# Side-chain preferences at a minibinder interface with a Nocardia protein

The target is a large polyvalent protein associated domain-containing protein from Nocardia, and the sequence used may represent a single domain of it. The site spans helices, strands and loops, mixing hydrophobic side chains with acidic and basic ones.

Target sequence: MMEIPEAAKLWKRALQAEWPGVRWSVRSAPRGWFTVITAWEDGPTAEAVSVFCQAWKTVYPDAATWVSDSGLRRGYSPAGYATAIEAITCDIPDMPIPRTPDGGLDIRAAHAQTWRGPVKVAGQFYGHDHVYDLVAVVEMVAGDHDYTKAEQAAN

The starting design is a helical minibinder of 69 residues: NIEEAFEIIVEEGLEAAWEIHKRDPELGRRLLDAVYRYIEDLAGEISEETYWEYRRQLYYVLRKMEKAQ

A model of the two together, with the target as the first chain:
Amino acid sequence: MMEIPEAAKLWKRALQAEWPGVRWSVRSAPRGWFTVITAWEDGPTAEAVSVFCQAWKTVYPDAATWVSDSGLRRGYSPAGYATAIEAITCDIPDMPIPRTPDGGLDIRAAHAQTWRGPVKVAGQFYGHDHVYDLVAVVEMVAGDHDYTKAEQAAN
Amino acid sequence: NIEEAFEIIVEEGLEAAWEIHKRDPELGRRLLDAVYRYIEDLAGEISEETYWEYRRQLYYVLRKMEKAQ
């Protein structure tokens, strides 16, 4: 049976090979957890990482018990937030999304504001029955975006 | 400790909501809503970092439910 630090190293190497331009942080969870914490910024969607994880687990069954969807942690750079905010603004220009000077999301200000109403961005509906703070709105939209496409960085 | 209990309860609650959603979407969504309320009720009892980590986990599950239709 493989120990969790060894499984984390194997998993991190697989992630680096699949998405070489992404900076991965792979660490053992705090005590009481039996899963590896996988963190990254922007990069692929959590759904894509989950699909990759399921395939990887079939190849490495001894390591597989330590890696699951519950350990995925995605964050966003100011540019990553800007991309999501611009997509929202295109379809919902009246939503007053607070921004930092670098164009990212002002998280504290966004958390203090709510939005009640449909959120449809680029043809996708997002959480339609909740009263949302603006962090939730922006992060759900950002969550669907794949930042690894070359056309997004170059064009 | 309360932060460790919070993490366990939310993790298990989100997993249960998703598994139940596969069989009964209305019930799964109601359980997700209950987990959301629990996170907000405990916001002042846990670190800001832990709060945002689990808010994001909830968003991920919500999006899975919405995409599964």

All structures and changes in binding described here are computed, not measured. Each variant is made from, and compared with, the best design so far, called the template.

## The target's loops and acidic residues

Arg29Met with Arg63Lys makes predicted binding far weaker, and the binder can no longer be placed reliably. In the template, Arg29 on binder helix 2 hydrogen-bonds to target His130. Arg63, on helix 3, hydrogen-bonds to the target's Phe125 backbone, lies against Tyr126 and Met140, and forms a salt bridge with Asp144. Lysine keeps the charge but may be unable to bridge these partners as the broad guanidinium group does, although either substitution could be responsible.

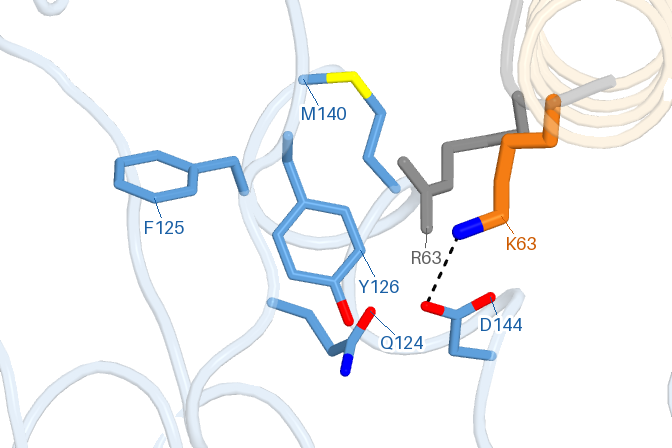
Arg63Lys, with the old side chain in gray, the new one in orange, and target residues including Phe125, Tyr126 and Asp144 in blue. The close-ups each come from a single predicted structure, whose polar contacts are dashed; the description keeps to bonds found in a majority of the models.

Glu7Asp with Asp33Glu leaves predicted binding about the same, and the template is retained. On binder helix 1, the shorter Asp7 still touches target Trp33 but trades the hydrogen bond to it for a salt bridge with Arg31. On helix 2, Glu33 loses the aspartate's hydrogen bond and packing with target His130, suggesting that these are dispensable or offset.

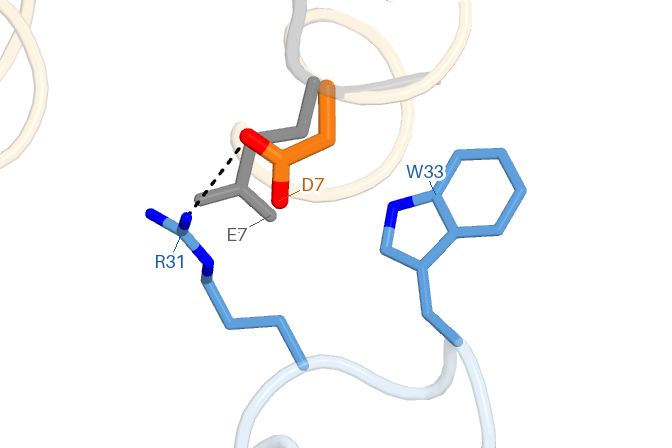
Glu7Asp beside target Arg31 and Trp33.

Asp33Gln and Arg37Lys, both on helix 2, are together expected to hurt. Binder Gln33 rests against target His128 and His130 without the former hydrogen bond, while position 37 has no lasting contact before or after. Since the previous variant tolerates losing that bond, a likelier cause is repulsion from binder Glu40, which now approaches target Asp133.

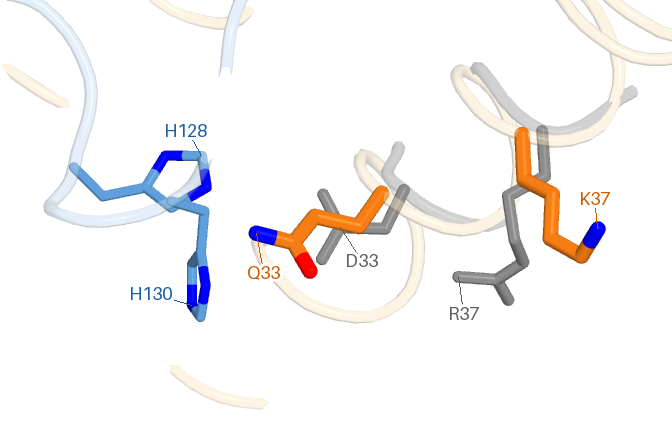
Asp33Gln and Arg37Lys with target His128 and His130.

The combination of Glu4Asn and Arg56Glu is predicted to destabilize the complex greatly, leaving no dependable arrangement. Binder Glu4, on helix 1, only grazes target Arg31, whereas Arg56, on helix 3, lies against target Glu139 and pairs with its charge. Placing an acid opposite that acid is the more plausible source of the loss.

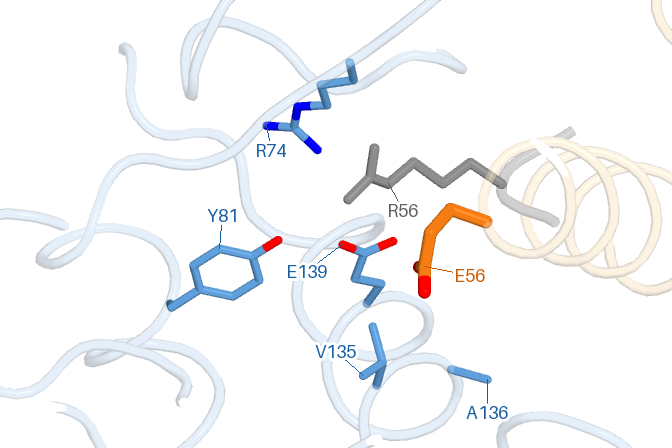
Arg56Glu among target Arg74, Tyr81 and Glu139.

## Along binder helix 3 and its surroundings

A variant carrying Glu48Arg and Glu66Leu is a far poorer predicted binder, with no well-defined position on the target. In the template, binder Glu48 has no persistent partner, while Glu66 touches target Tyr126 and hydrogen-bonds to the Gly127 backbone. A leucine side chain cannot make that bond, but the charge reversal at position 48 may also contribute.

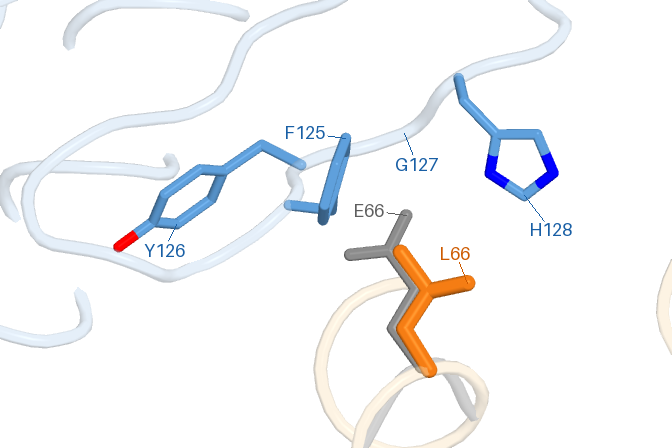
Glu66Leu, superimposed on the template's pose, with target Tyr126 and Gly127.

Predicted binding is weaker with Trp52Gln and Tyr54Leu. Binder Trp52 covers target Ile107, His111 and Val135, of which glutamine reaches only Ile107, and Leu54 gives up a marginal contact with target Arg73. Nearby, binder Arg55 settles against target His111, and binder Tyr59 shifts from target Met140 toward Asp133 and Val135. These adjustments apparently fail to replace a large ring on a mostly nonpolar patch.

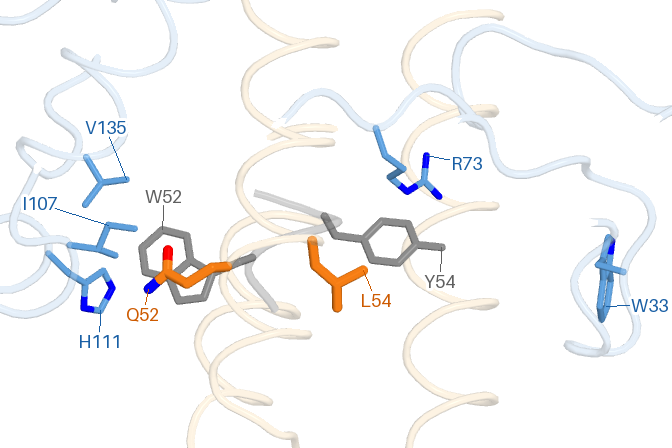
Trp52Gln and Tyr54Leu with target Arg73, Ile107, His111 and Val135.

Pairing Trp52Gln with Tyr59Glu is expected to hurt severely, and no credible complex emerges. Binder Tyr59 normally lies across target Ala136, Glu139 and Met140, so glutamate would remove an aromatic surface and bring negative charge beside Glu139. The larger loss than in the preceding Trp52Gln variant points toward position 59, though the two also differ at position 54.

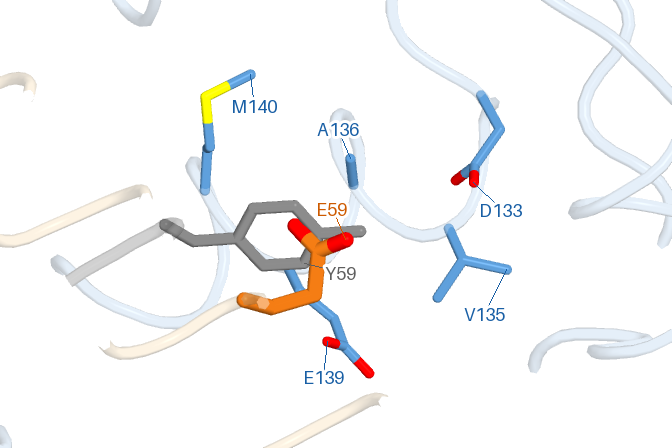
Tyr59Glu with target Asp133, Ala136, Glu139 and Met140.

Glu4Asn with Glu66Lys gives a poorer predicted binder. Binder Asn4 remains peripheral, and Lys66 stays against target Tyr126 but loses the hydrogen bond to Gly127. Among other shifts, binder Arg63 gains a salt bridge with target Glu47 while releasing the Phe125 backbone. A looser hold on this stretch of target backbone may explain the result.

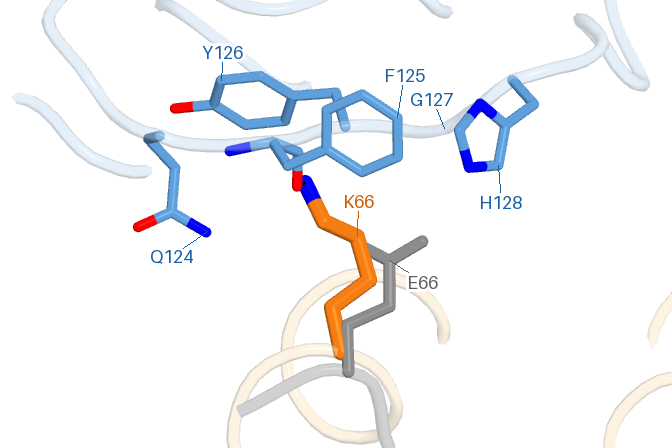
Glu66Lys beside target Phe125, Tyr126 and Gly127.

Tyr36Pro with Glu48Phe is predicted to destabilize the complex strongly, leaving the binding mode unresolved. Neither binder residue consistently touches the target in the template, so lost contacts do not explain this. Proline lacks the backbone amide hydrogen on which a helix relies and may distort helix 2, though an effect of Phe48 cannot be excluded.

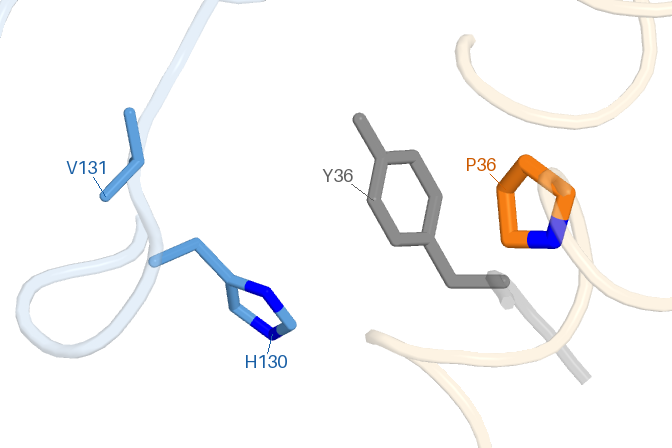
Tyr36Pro, overlaid on the template's pose, near target His130 and Val131.

With Arg55Tyr and Lys67Glu, predicted binding is much weaker and the binder's placement becomes uncertain. Binder Arg55 forms a salt bridge with target Asp133, and binder Lys67 does so with target Glu47 and Asp144. Tyrosine removes one positive charge and glutamate reverses the other, probably spoiling the match with this acidic surface.

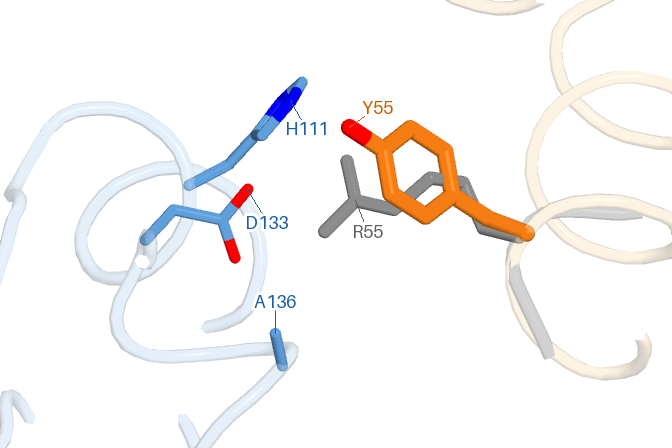
Arg55Tyr, mapped onto the template's pose, with target His111, Asp133 and Ala136.

Leu62Tyr with Arg63Lys also yields a far poorer predicted binder that cannot be positioned with confidence. Binder Leu62 sits against target Met140, where tyrosine may be too bulky. Both variants containing Arg63Lys fare badly, which suggests that charge alone is insufficient at position 63, although neither tests that substitution by itself.

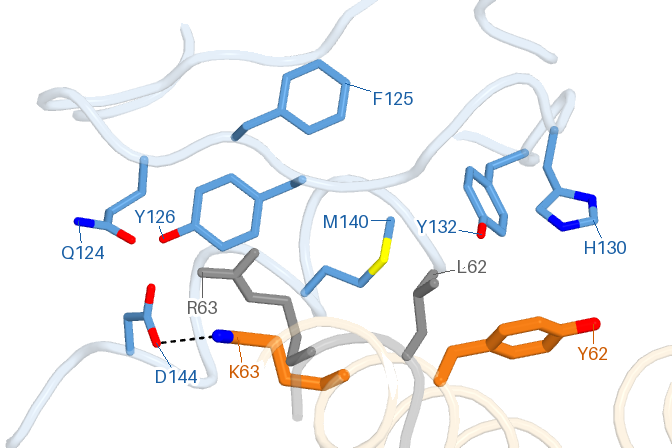
Leu62Tyr and Arg63Lys with target Phe125, Tyr126, Met140 and Asp144.

Arg63Asp and Glu66Lys together are expected to hurt greatly, and give no trustworthy structure of the complex. Binder Asp63 would face target Asp144 with a like charge and is probably too short to reach the Phe125 backbone. Binder Lys66 may again forfeit the bond to target Gly127, but the milder loss in its earlier pairing suggests that position 63 adds substantial damage.

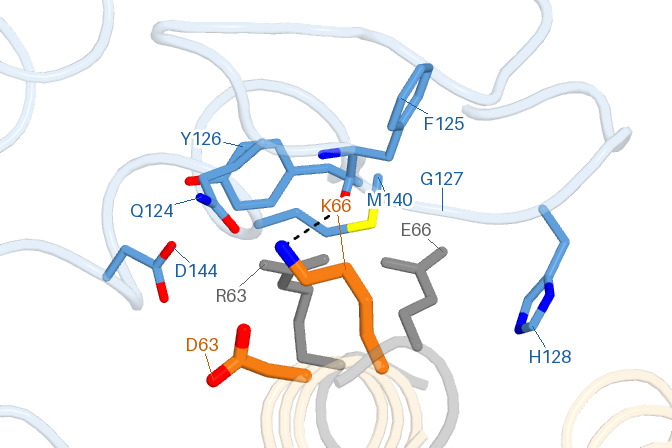
Arg63Asp and Glu66Lys with target Phe125, Gly127 and Asp144.

## Around target Arg73 and the neighbouring surfaces

Glu11Phe with Tyr54Ile has little net effect on predicted binding, so the starting design remains the template. On helix 1, binder Glu11 only brushes target Trp33 and Ser70, whereas phenylalanine packs against Trp33 and Arg73, and binder Glu12 gains hydrogen bonds to target Trp33 and Ser70. These gains may be cancelled elsewhere, as binder Ile54, Tyr51 and Asp33 lose touch with target Arg73, His111 and His130, respectively.

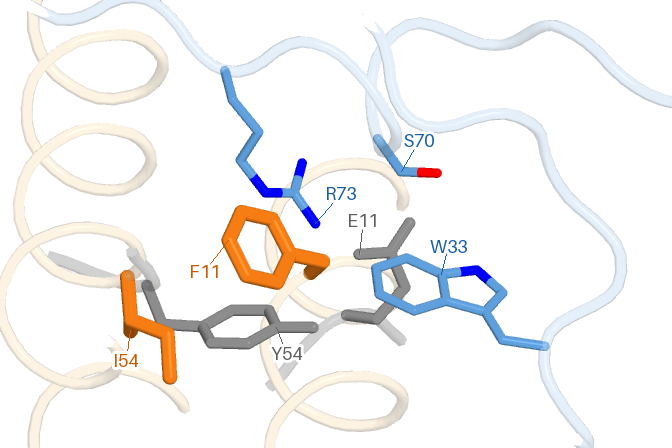
Glu11Phe and Tyr54Ile with target Trp33, Ser70 and Arg73.

Predicted binding is far weaker after Trp52Tyr and Gln57Glu, with no convincing orientation for the binder. Tyrosine offers less surface than tryptophan to the patch around target Ile107. Binder Gln57 hydrogen-bonds to the target's Leu72 backbone and touches Arg73. Glutamate might seem suited to that arginine, but it lacks the amide donor that the backbone bond may require.

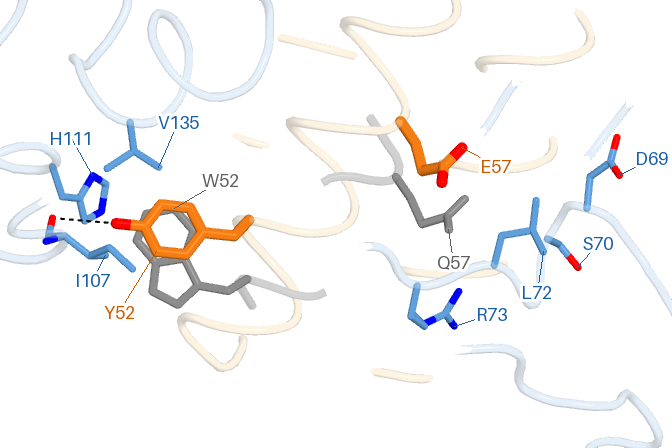
Trp52Tyr and Gln57Glu with target Leu72, Arg73, Ile107 and His111.

Tyr54Met with Tyr59Phe is predicted to stabilize the complex, and this variant becomes the template. Binder Met54, like the tyrosine, only skims target Arg73. Binder Phe59 keeps target Ala136 and Met140 and exchanges Glu139 for Tyr132, so a ring without the hydroxyl may sit better on this largely hydrophobic surface. Binder Arg29, Tyr36 and Arg63 also gain contacts with target His128, His130 and Gln124, respectively. The two substitutions' contributions cannot be separated.

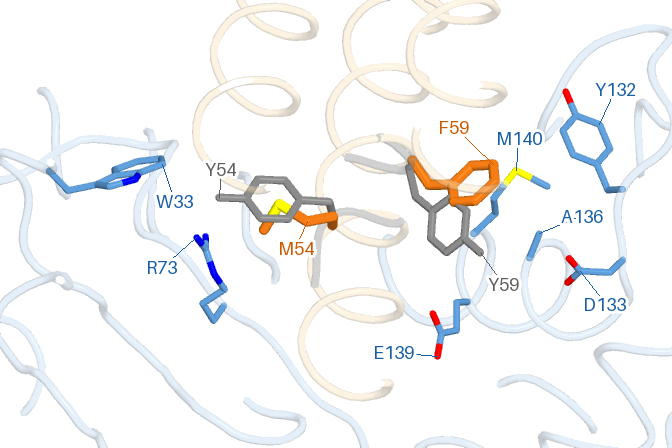
Tyr54Met and Tyr59Phe with target Arg73, Tyr132, Ala136 and Met140.

Adding Glu12Leu and Arg29Lys to this template is expected to hurt, and neither is kept. Binder Leu12 reaches target Phe34, where glutamate has no stable contact, but binder Lys29 loses the arginine's packing against target His128. The recently gained contacts with target His130 and Gln124 also disappear, suggesting that losses along this edge outweigh the new hydrophobic contact.

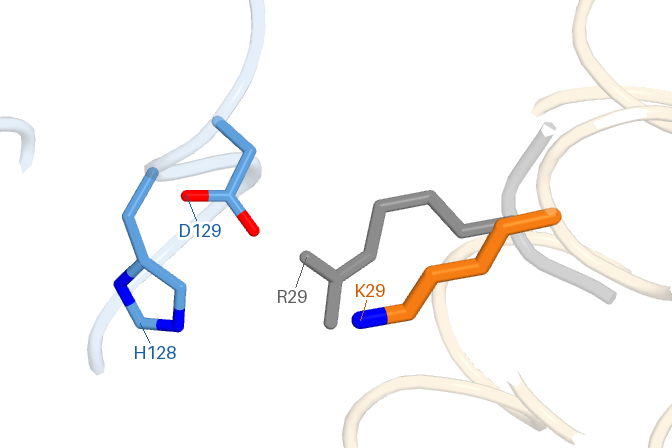
Arg29Lys near target His128 and Asp129.

Ile8Tyr with Glu11Thr, both on helix 1, produces a better predicted binder, and both are carried forward. Binder Tyr8 lies against target Trp33, as isoleucine does, but offers an aromatic surface. Binder Thr11 leaves target Trp33, stays against Ser70, and replaces the salt bridge that glutamate makes with Arg73 in the current template with a hydrogen bond. Target Arg73 now also engages binder Glu7 and Met54, perhaps because threonine leaves more room. Binder Arg56 switches a hydrogen bond from target Tyr81 to the Arg74 backbone. Together these changes appear to outweigh packing lost by binder Tyr36 and Trp52.

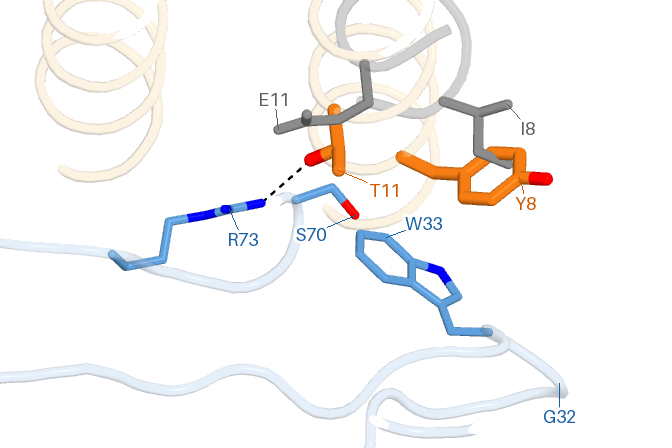
Ile8Tyr and Glu11Thr with target Trp33, Ser70 and Arg73.

## The interface as a whole

The best design combines Ile8Tyr, Glu11Thr, Tyr54Met and Tyr59Phe. Its predicted binding is far stronger than that of the starting design, and its interface is modelled with confidence.

Final sequence: NIEEAFEYIVTEGLEAAWEIHKRDPELGRRLLDAVYRYIEDLAGEISEETYWEMRRQLFYVLRKMEKAQ

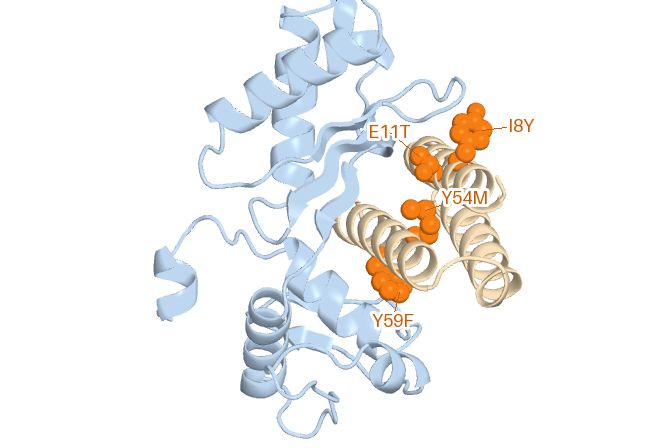
The final complex, with the target in pale blue, the binder in pale orange, and side chains that differ from the start as orange spheres.

Because every variant changes two residues, preferences at single positions remain inferences. The predictions favor an interface carried by binder helix 3, with positive charges at Arg55, Arg56, Arg63 and Lys67 facing target Asp133, Glu139, Asp144 and Glu47. Between them, they favor hydrophobic cover: a large ring at binder position 52 for target Ile107 and His111, phenylalanine at 59 for target Tyr132 and Ala136, and leucine at 62 for target Met140. Binder Gln57, Arg63 and Glu66 supply hydrogen bonds to the target backbone. On helix 1, the preferred combination is an aromatic residue at position 8 against target Trp33 and a small polar one at 11 beside target Ser70 and Arg73.

The predictions disfavor acids at binder positions 56, 59, 63 and 67, smaller side chains at 52, and proline within helix 2. They also argue for keeping binder Glu48, which pairs with target Arg108 in the final model, and for caution with seemingly conservative substitutions, since every variant that replaces an arginine with lysine is a poorer predicted binder.